Q: The target is a PspA/IM30 family protein from an unclassified Nitrospirota bacterium, possibly a single domain: MMSRFRRFKSDFRTGWAKVRQGTAKVADRSLEEMEFLRLKFQLYKVEDQIKEHLRAAGERAFQLIERKGGGVLEDKEIQDLFRKVDQLKQEEARIRFEMDQIKDQG

The starting binder is a nanobody: QVQLQESGGGLVQPGGSLRLSCAASGDISGVFIMGWYRQAPGHQRELVAVKARSGSTVYTESVKGRFTISRDNARKMVYLQMNSLKPEDTAVYYCNAVEFRGGDLTGDDERYWGQGTQVTVSS

Here is the predicted structure of the unmutated complex.
Amino acid sequence: MMSRFRRFKSDFRTGWAKVRQGTAKVADRSLEEMEFLRLKFQLYKVEDQIKEHLRAAGERAFQLIERKGGGVLEDKEIQDLFRKVDQLKQEEARIRFEMDQIKDQG
Amino acid sequence: QVQLQESGGGLVQPGGSLRLSCAASGDISGVFIMGWYRQAPGHQRELVAVKARSGSTVYTESVKGRFTISRDNARKMVYLQMNSLKPEDTAVYYCNAVEFRGGDLTGDDERYWGQGTQVTVSS
């Protein structure tokens, strides 16, 4: 059973859904797998960016503790890095939701 | 458990061609995706191309029409044919393999990397 709610997102991306309906059975599965792969690799990029920002925050936190004995949560650089991580986590959740919709159609 | 070894990098003039090879060893029964990333100095490592065991491919936009990924599952090889090379293609190219629990794209995954091979495009 195919989920129909994914079509609204597909229509936004392609704009050609009506043209494909008659001839696209095999092409639809290929397009779905390619879209899943694209999303998978976008997800890896987002995960890698989160890891790098957290690594940088950890390095900064260590320096603050070493030199000043604290002030980690008040530090502007750490606050900025955590804000970026929050934004990336929202993007990660969005990508995972889209990937789950594709898996439910297979 | 999966080891990857790249070869085929080198120095080439703009407009030239190179073919990268990656040999996989170890237990690759769960490796569904193989491909290539690249990293230029001062930049993050970026996806270049991947090919699933099923044959589906994804390319980054800047290489579409110039690069072709191919895969020989029997020989445990993946290749990147790079044509019409540009100075901006200069980077270390890394082979990448993705193993999935359960043998399909929906399972948990683990990424493996090669040591990298340098590609330099300069006049």
């Amino acid at each position: 059973m195919m989920s129909r709610f994914r079509r609204f997102k597909s229509d936004f991306r392609t704009g050609w859904a009506k043209v494909r309906q008659g001839t696209a059975k095999v092409a639809d599965r290929s397009l779905e797998e390619m879209e899943f792969l694209r999303l998978k690799f976008q997800l890896y990029k987002v995960e890698d960016q989160i890891k790098e920002h957290l690594r940088a925050a950890g390095e900064r936190a260590f320096q603050l503790i070493e030199r000043k004995g604290g002030g980690v949560l008040e530090d502007k650089e750490i606050q900025d890095l955590f804000r970026k991580v929050d934004q990336l986590k929202q993007e990660e959740a969005r990508i995972r939701f889209e990937m789950d919709q594709i898996k439910d159609q297979g | 458990q999966v080891q990857l070894q790249e070869s085929g990098g080198g120095l080439v003039q703009p407009g030239g061609s190179l073919r990268l090879s990656c040999a996989a060893s170890g237990d690759i029964s769960g490796v569904f995706i193989m491909g290539w990333y690249r990293q230029a100095p001062g930049h993050q490592r970026e996806l270049v191309a991947v090919k699933a065991r099923s044959g589906s491919t994804v390319y980054t936009e800047s290489v579409k029409g110039r690069f072709t990924i191919s895969r020989d599952n029997a020989r445990k090889m993946v290749y990147l044919q790079m044509n019409s090379l540009k100075p901006e293609d200069t980077a270390v190219y890394y082979c990448n393999a993705v193993e999935f629990r359960g043998g399909d794209l929906t399972g948990d995954d683990e990424r493996y990397w090669g040591q990298g091979t340098q590609v330099t495009v300069s006049s």

Where do they meet?

A: Along a helical surface. The nanobody's CDR2 and framework cover target Glu33, Leu37, Arg38 and Phe41, while CDR3 reaches target Phe36, Lys40, Tyr44, Asp48 and Lys103. Numbering is sequential along each chain, with no antibody scheme. All structures and binding effects here are model predictions, and experiments could show otherwise.

Q: What does the first trial, S56M+V58A in the nanobody's CDR2, do?

A: It brings a large predicted loss, with no reliable pose. In the parent sequence, binder Ser56 hydrogen-bonds to target Glu33, and binder Val58 rests on target Leu37 and Arg38. Methionine lacks the hydroxyl and alanine covers less surface, so either could be responsible.

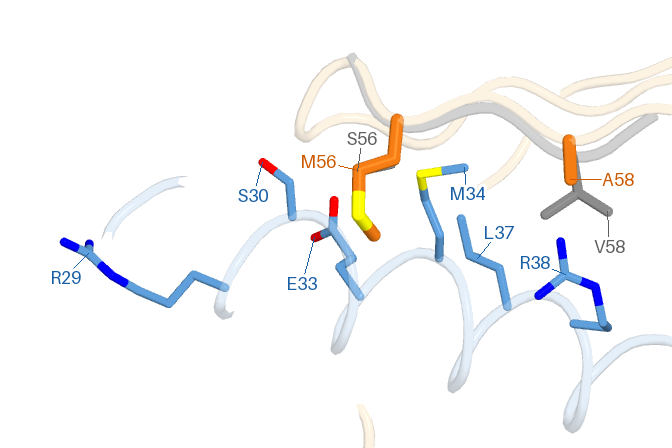
S56M+V58A overlaid on the parent's pose near target Glu33, Leu37 and Arg38, with old side chains gray, new ones orange and target residues blue. In every panel, a dashed line is a polar contact in that particular model; the description keeps to bonds found in a majority of the models.

Q: And N96D+T106S in CDR3?

A: Computed binding drops sharply, and the placement becomes uncertain. Binder Asn96 only grazes target Phe41, while binder Thr106 leans on target Lys103. A charge beside an aromatic ring may be costly, as may losing threonine's methyl group.

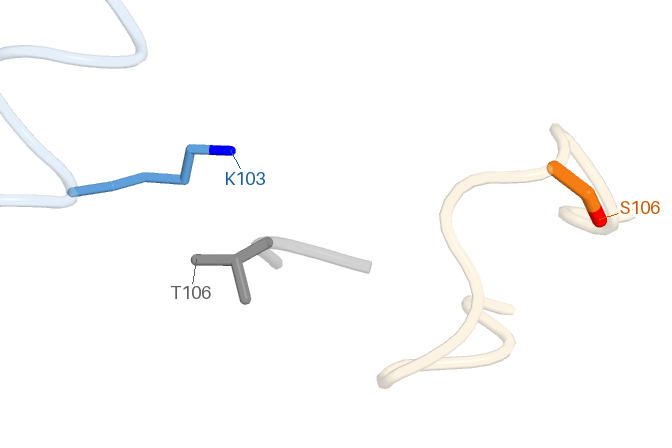
T106S overlaid on the parent's pose, beside target Lys103.

Q: How does S54N+F100G fare?

A: It is a much poorer predicted binder, without a dependable pose. The changes alter binder Ser54's hydrogen-bonding group at target Glu33 and remove the binder Phe100 ring from target Lys40. Glycine may also loosen CDR3.

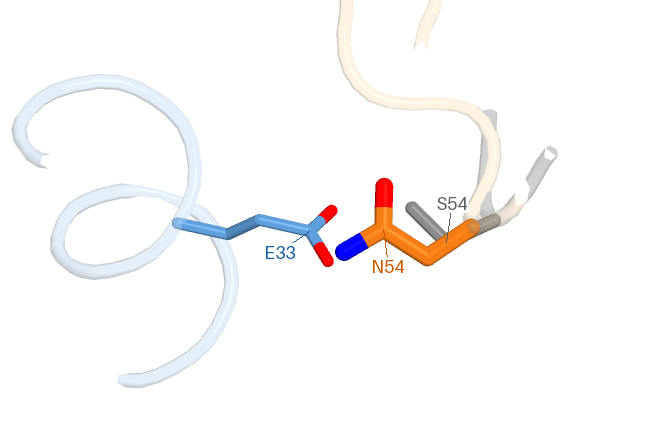
S54N overlaid on the parent's pose, beside target Glu33.

Q: What about L105F+D109S?

A: The predicted loss is large, and no pose is trustworthy. Binder Leu105 normally fits against target Glu33, Phe36 and Leu37. Binder Asp109 forms a salt bridge with target Lys40 and a hydrogen bond with target Tyr44, and uncharged serine cannot keep that bridge.

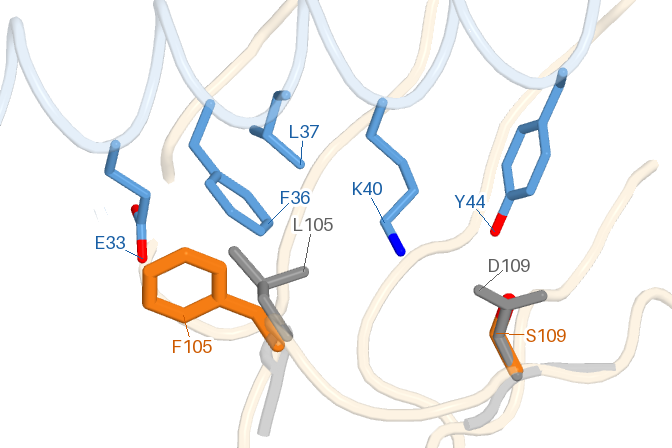
L105F+D109S overlaid on the parent's pose, near target Phe36, Lys40 and Tyr44.

Q: Suppose L105F is paired differently, as F100L+L105F?

A: Computed binding goes down. Binder Leu100 loses touch with target Lys40, suggesting that a flat ring suits lysine's long carbon chain better. Binder Phe105 keeps target Phe36 and makes a backbone hydrogen bond to Lys40, but leaves Glu33 and Leu37.

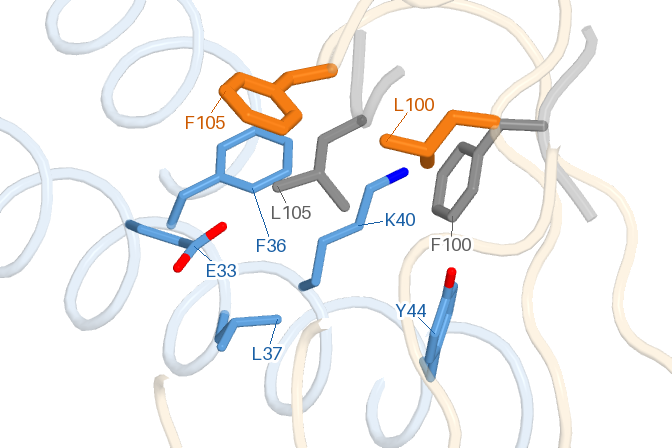
F100L+L105F near target Phe36, Leu37 and Lys40.

Q: What happens with I33L+R111H?

A: Predicted binding is about level, but the pose differs. In CDR1, binder Leu33 touches target Phe41 and Tyr44, where isoleucine touches Leu37 and Phe41. Binder His111 meets target Phe12, giving up arginine's contact with Tyr44 and salt bridge to Asp48. The parent sequence stays.

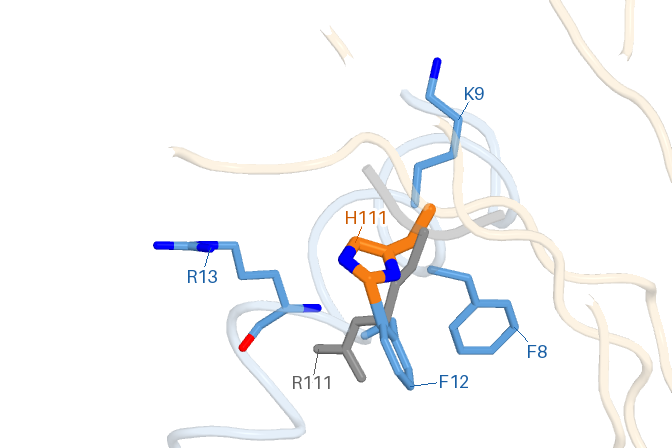
R111H near target Phe8 and Phe12, with the old binder overlaid on the new pose.

Q: And F100R+L105I?

A: This is a poorer predicted binder, with an uncertain pose. Binder Arg100 would bring positive charge near target Lys40, and isoleucine's branching at binder position 105 may fit less well against target Phe36 and Leu37.

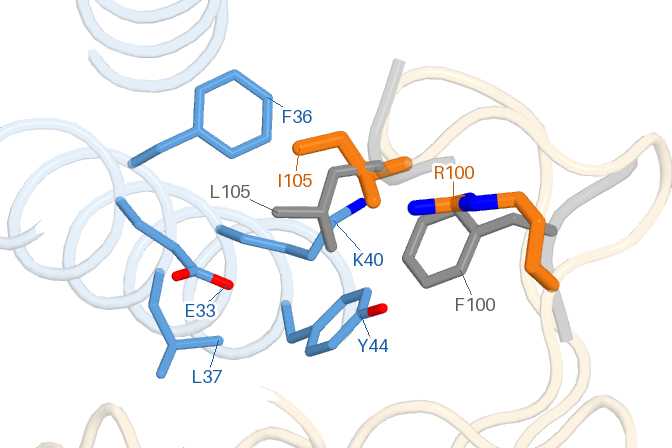
F100R+L105I near target Phe36, Leu37 and Lys40.

Q: What comes of F32I+R101P, in CDR1 and CDR3?

A: There is a predicted gain, and this becomes the parent sequence. Binder Phe32 only brushes target Glu33, and neither Arg101 nor the two replacements hold a steady contact, so direct contacts do not explain it. Proline might stiffen CDR3, where binder Thr106 now also reaches target Phe36.

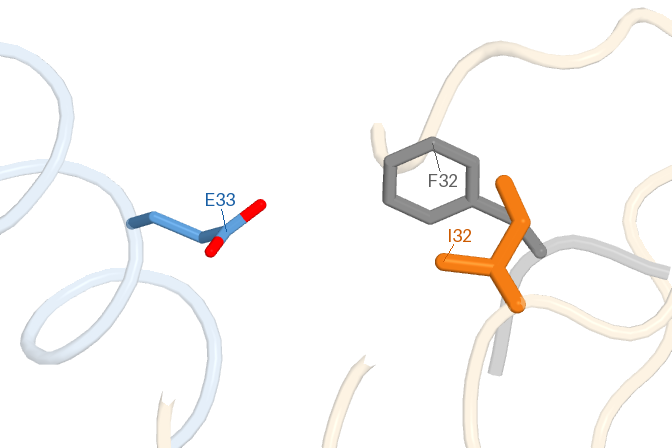
F32I beside target Glu33.

Q: On that background, what does T57S+F100A do?

A: Computed binding falls. Binder position 57 skims target Met34 either way, but binder Ala100 no longer reaches target Lys40, making the missing ring the likelier cause. Binder Leu105 also trades contact with target Glu33 for a backbone hydrogen bond to Lys40.

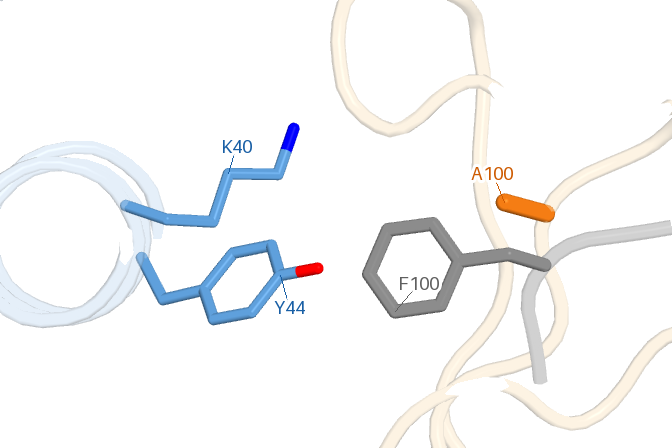
F100A near target Lys40 and Tyr44.

Q: How about S56D+N96W?

A: It is a better predicted binder, and both changes carry forward. Binder Trp96 lies against target Tyr44, whereas asparagine hardly reaches Phe41. Binder Asp56 touches target Met34 but sits near the like-charged Glu33, which loses its hydrogen bonds to binder positions 54 and 56. In the framework, binder Tyr37 moves from target Phe41 to hydrogen-bond with Asp48, and binder Gln44 meets target Glu52. The aromatic pairing and these shifts plausibly outweigh the repulsion.

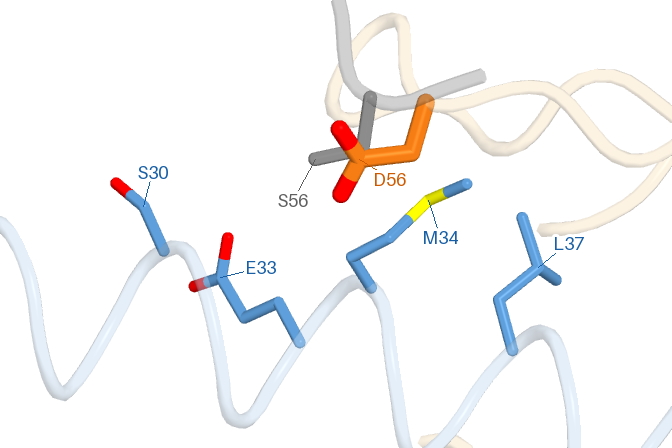
S56D near target Glu33, Met34 and Leu37.

Q: What follows from T57S+R111S?

A: Computed binding goes far down, leaving no credible pose. Binder Thr57 has only glancing contact with target Met34 and Leu37. Binder Arg111 lies on target Tyr44 and now bridges to Glu47, so losing its reach and charge seems the greater cost in this pose.

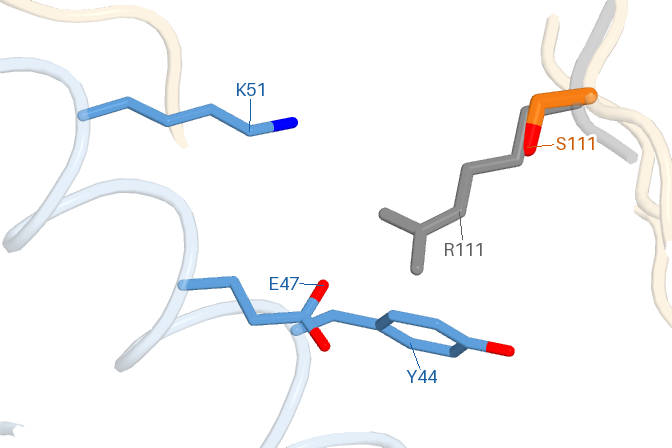
R111S overlaid on the parent's pose, near target Tyr44, Glu47 and Lys51.

Q: And W96Y+F100T?

A: The pair gives a large predicted loss and an unreliable pose. It shrinks the binder's ring against target Tyr44 and removes the one against target Lys40. Their separate costs are unknown.

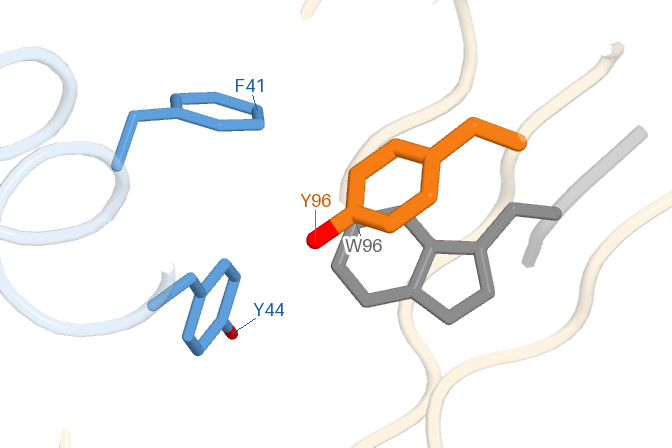
W96Y near target Phe41 and Tyr44.

Q: What does F100L+T106L give?

A: It makes a poorer predicted binder. Binder Leu100 again fails to hold target Lys40. Binder Leu106 keeps target Lys103 and reaches Met99 and Asp100, but loses threonine's contact with Phe36.

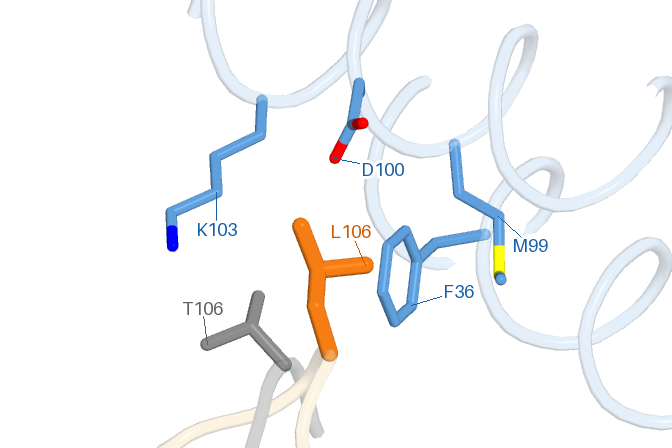
T106L near target Phe36, Met99, Asp100 and Lys103.

Q: How does D56S+D109E turn out?

A: Computed binding goes up, making this the parent sequence. Restoring binder Ser56 removes the like charge beside target Glu33. Binder Asp109 has only marginal contact by this stage, while the longer Glu109 recovers the salt bridge to target Lys40 and the hydrogen bond and packing with Tyr44. Binder Asp104 also pairs with target Lys103. Both changes may contribute.

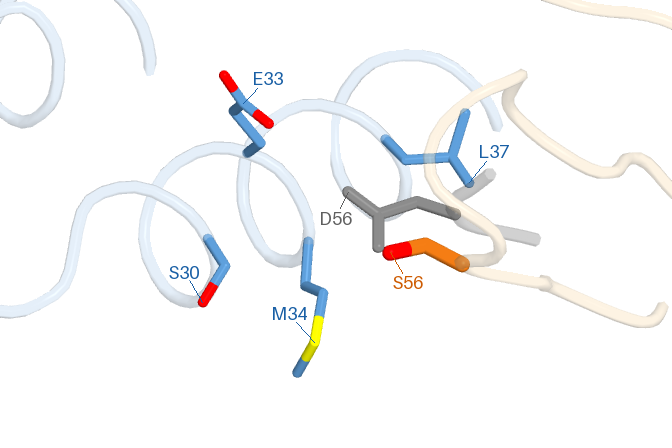
D56S near target Glu33, Met34 and Leu37.

Q: What about I33E+T106I?

A: The predicted loss is steep, with no well-defined pose. The first change puts a charge where binder Ile33 touches the nonpolar target Leu37. Binder Thr106 now nestles among target Phe36, Met99 and Lys103 and hydrogen-bonds to that lysine, which isoleucine's side chain cannot do.

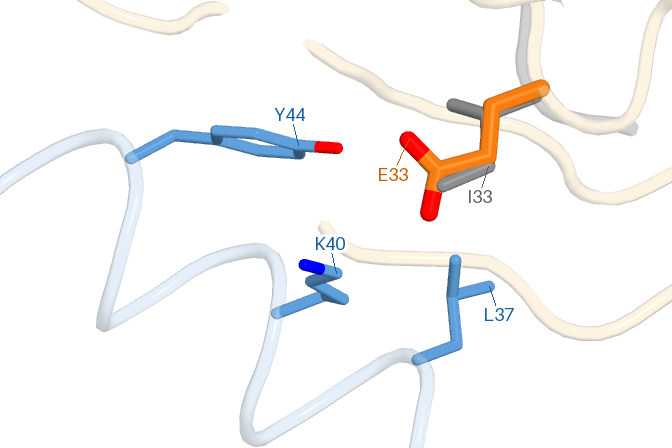
I33E overlaid on the parent's pose, near target Leu37, Lys40 and Tyr44.

Q: And S56V+L105Y?

A: Computed binding is essentially unchanged, so the parent sequence stays. Binder Val56 packs more fully against target Glu33, Met34 and Leu37. Binder Tyr105 keeps leucine's contacts with target Phe36 and Lys40 and adds a hydrogen bond to Glu33, though binder Ala52 loses target Leu37. The added contacts bring no net benefit.

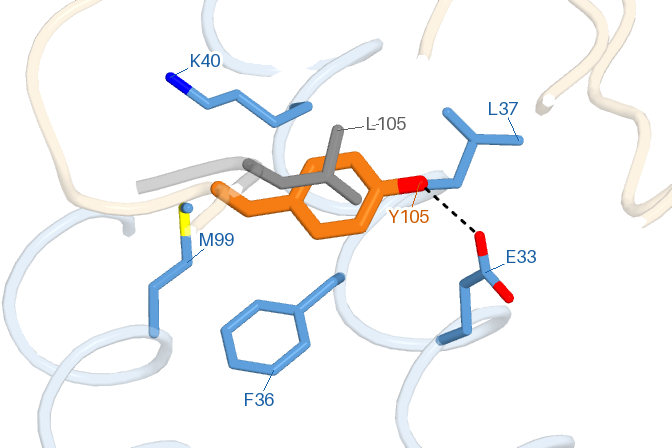
L105Y near target Glu33, Phe36 and Lys40.

Q: What is the effect of V50L+W96M?

A: This is a poorer predicted binder. In CDR2, binder Leu50 adds target Tyr44 to valine's contacts with Leu37 and Phe41, but binder Met96 scarcely reaches that tyrosine. Binder Tyr37 also loses target Asp48, and binder Thr60 loses Phe41. Tryptophan's broad ring may help seat the framework.

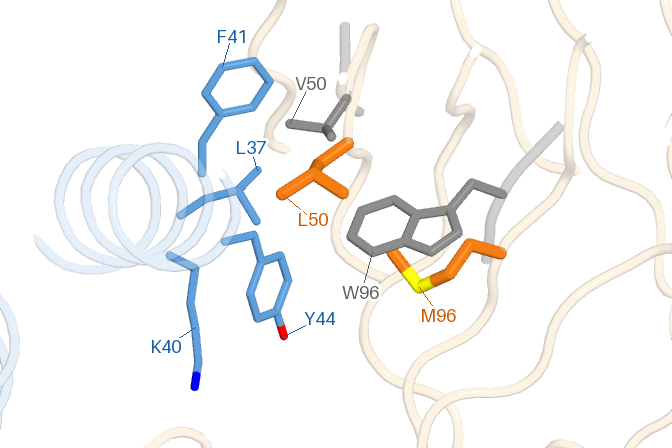
V50L+W96M near target Leu37, Phe41 and Tyr44.

Q: How does T106E+R111I do?

A: Computed binding falls a long way, and the pose is unresolved. Binder Glu106 might pair with target Lys103, but would bring charge beside the nonpolar Phe36 and Met99. Binder Ile111 cannot keep the salt bridge to target Glu47.

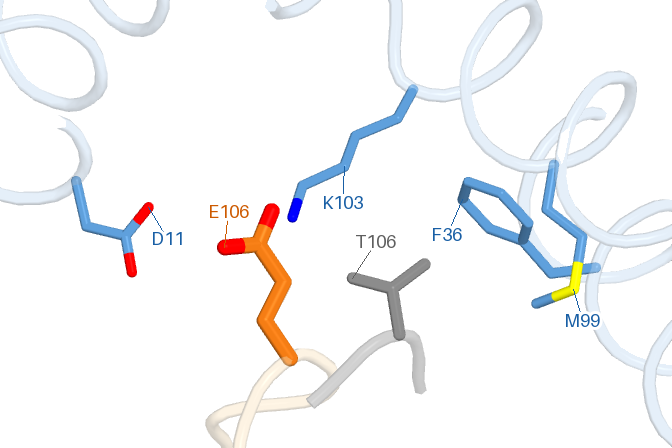
T106E overlaid on the parent's pose, near target Phe36, Met99 and Lys103.

Q: And L105W+E109V?

A: It is a far poorer predicted binder, lacking a reliable pose. Binder Val109 can neither bridge to target Lys40 nor hydrogen-bond to Tyr44 through its side chain. Binder Trp105 might crowd target Phe36, although tyrosine's tolerance there argues against size alone.

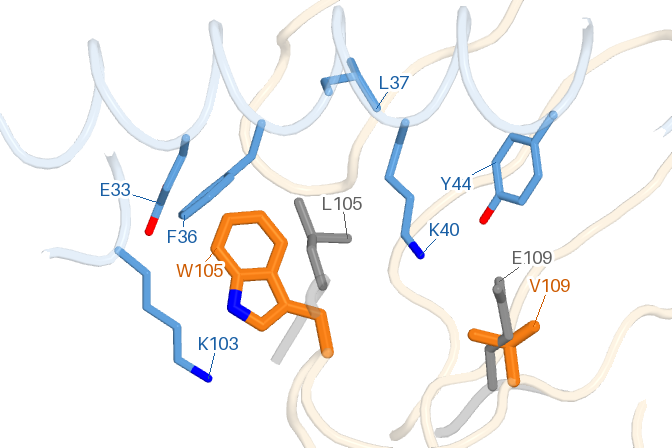
L105W+E109V overlaid on the parent's pose, near target Phe36, Lys40 and Tyr44.

Q: Which design is best overall?

A: The one carrying F32I+N96W+R101P+D109E, with position 56 back at serine. It is a far better predicted binder than the start, and its interface is modelled with confidence: QVQLQESGGGLVQPGGSLRLSCAASGDISGVIIMGWYRQAPGHQRELVAVKARSGSTVYTESVKGRFTISRDNARKMVYLQMNSLKPEDTAVYYCWAVEFPGGDLTGDEERYWGQGTQVTVSS

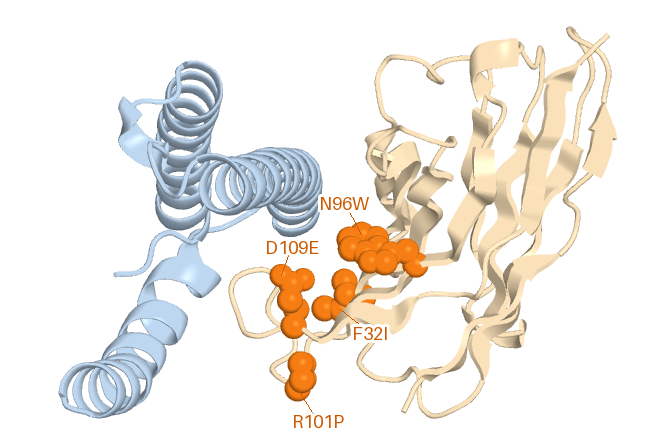
The final complex, with the target pale blue, the binder pale orange and side chains that differ from the start as orange spheres.

Q: What does this target want from a binder?

A: Every trial pairs two changes, so single-position preferences are inferences. The predictions favor aromatic and charged groups around target Lys40 and Tyr44: binder Phe100 against the lysine, Trp96 against the tyrosine, and a long acidic Glu109 engaging both. In this pose, binder Arg111 adds cover for Tyr44 and a salt bridge to target Glu47.

Target Leu37 and Phe41 appear to suit nonpolar side chains, supplied by binder Ile33, Leu47, Val50 and Val58, while binder Tyr37 and Arg45 offer polar partners to target Asp48. Around target Phe36, Met99 and Lys103, the predictions favor binder Leu105, with tyrosine tolerated, the small hydroxyl-bearing Thr106 and the acidic Asp104. Binder Ile32 and Pro101 accompany a predicted gain without steady contacts of their own.

The predictions disfavor variants that replace binder Phe100 or Thr106, shrink Trp96, remove the acid at position 109, put serine or isoleucine at 111, or bring a charge against target Leu37.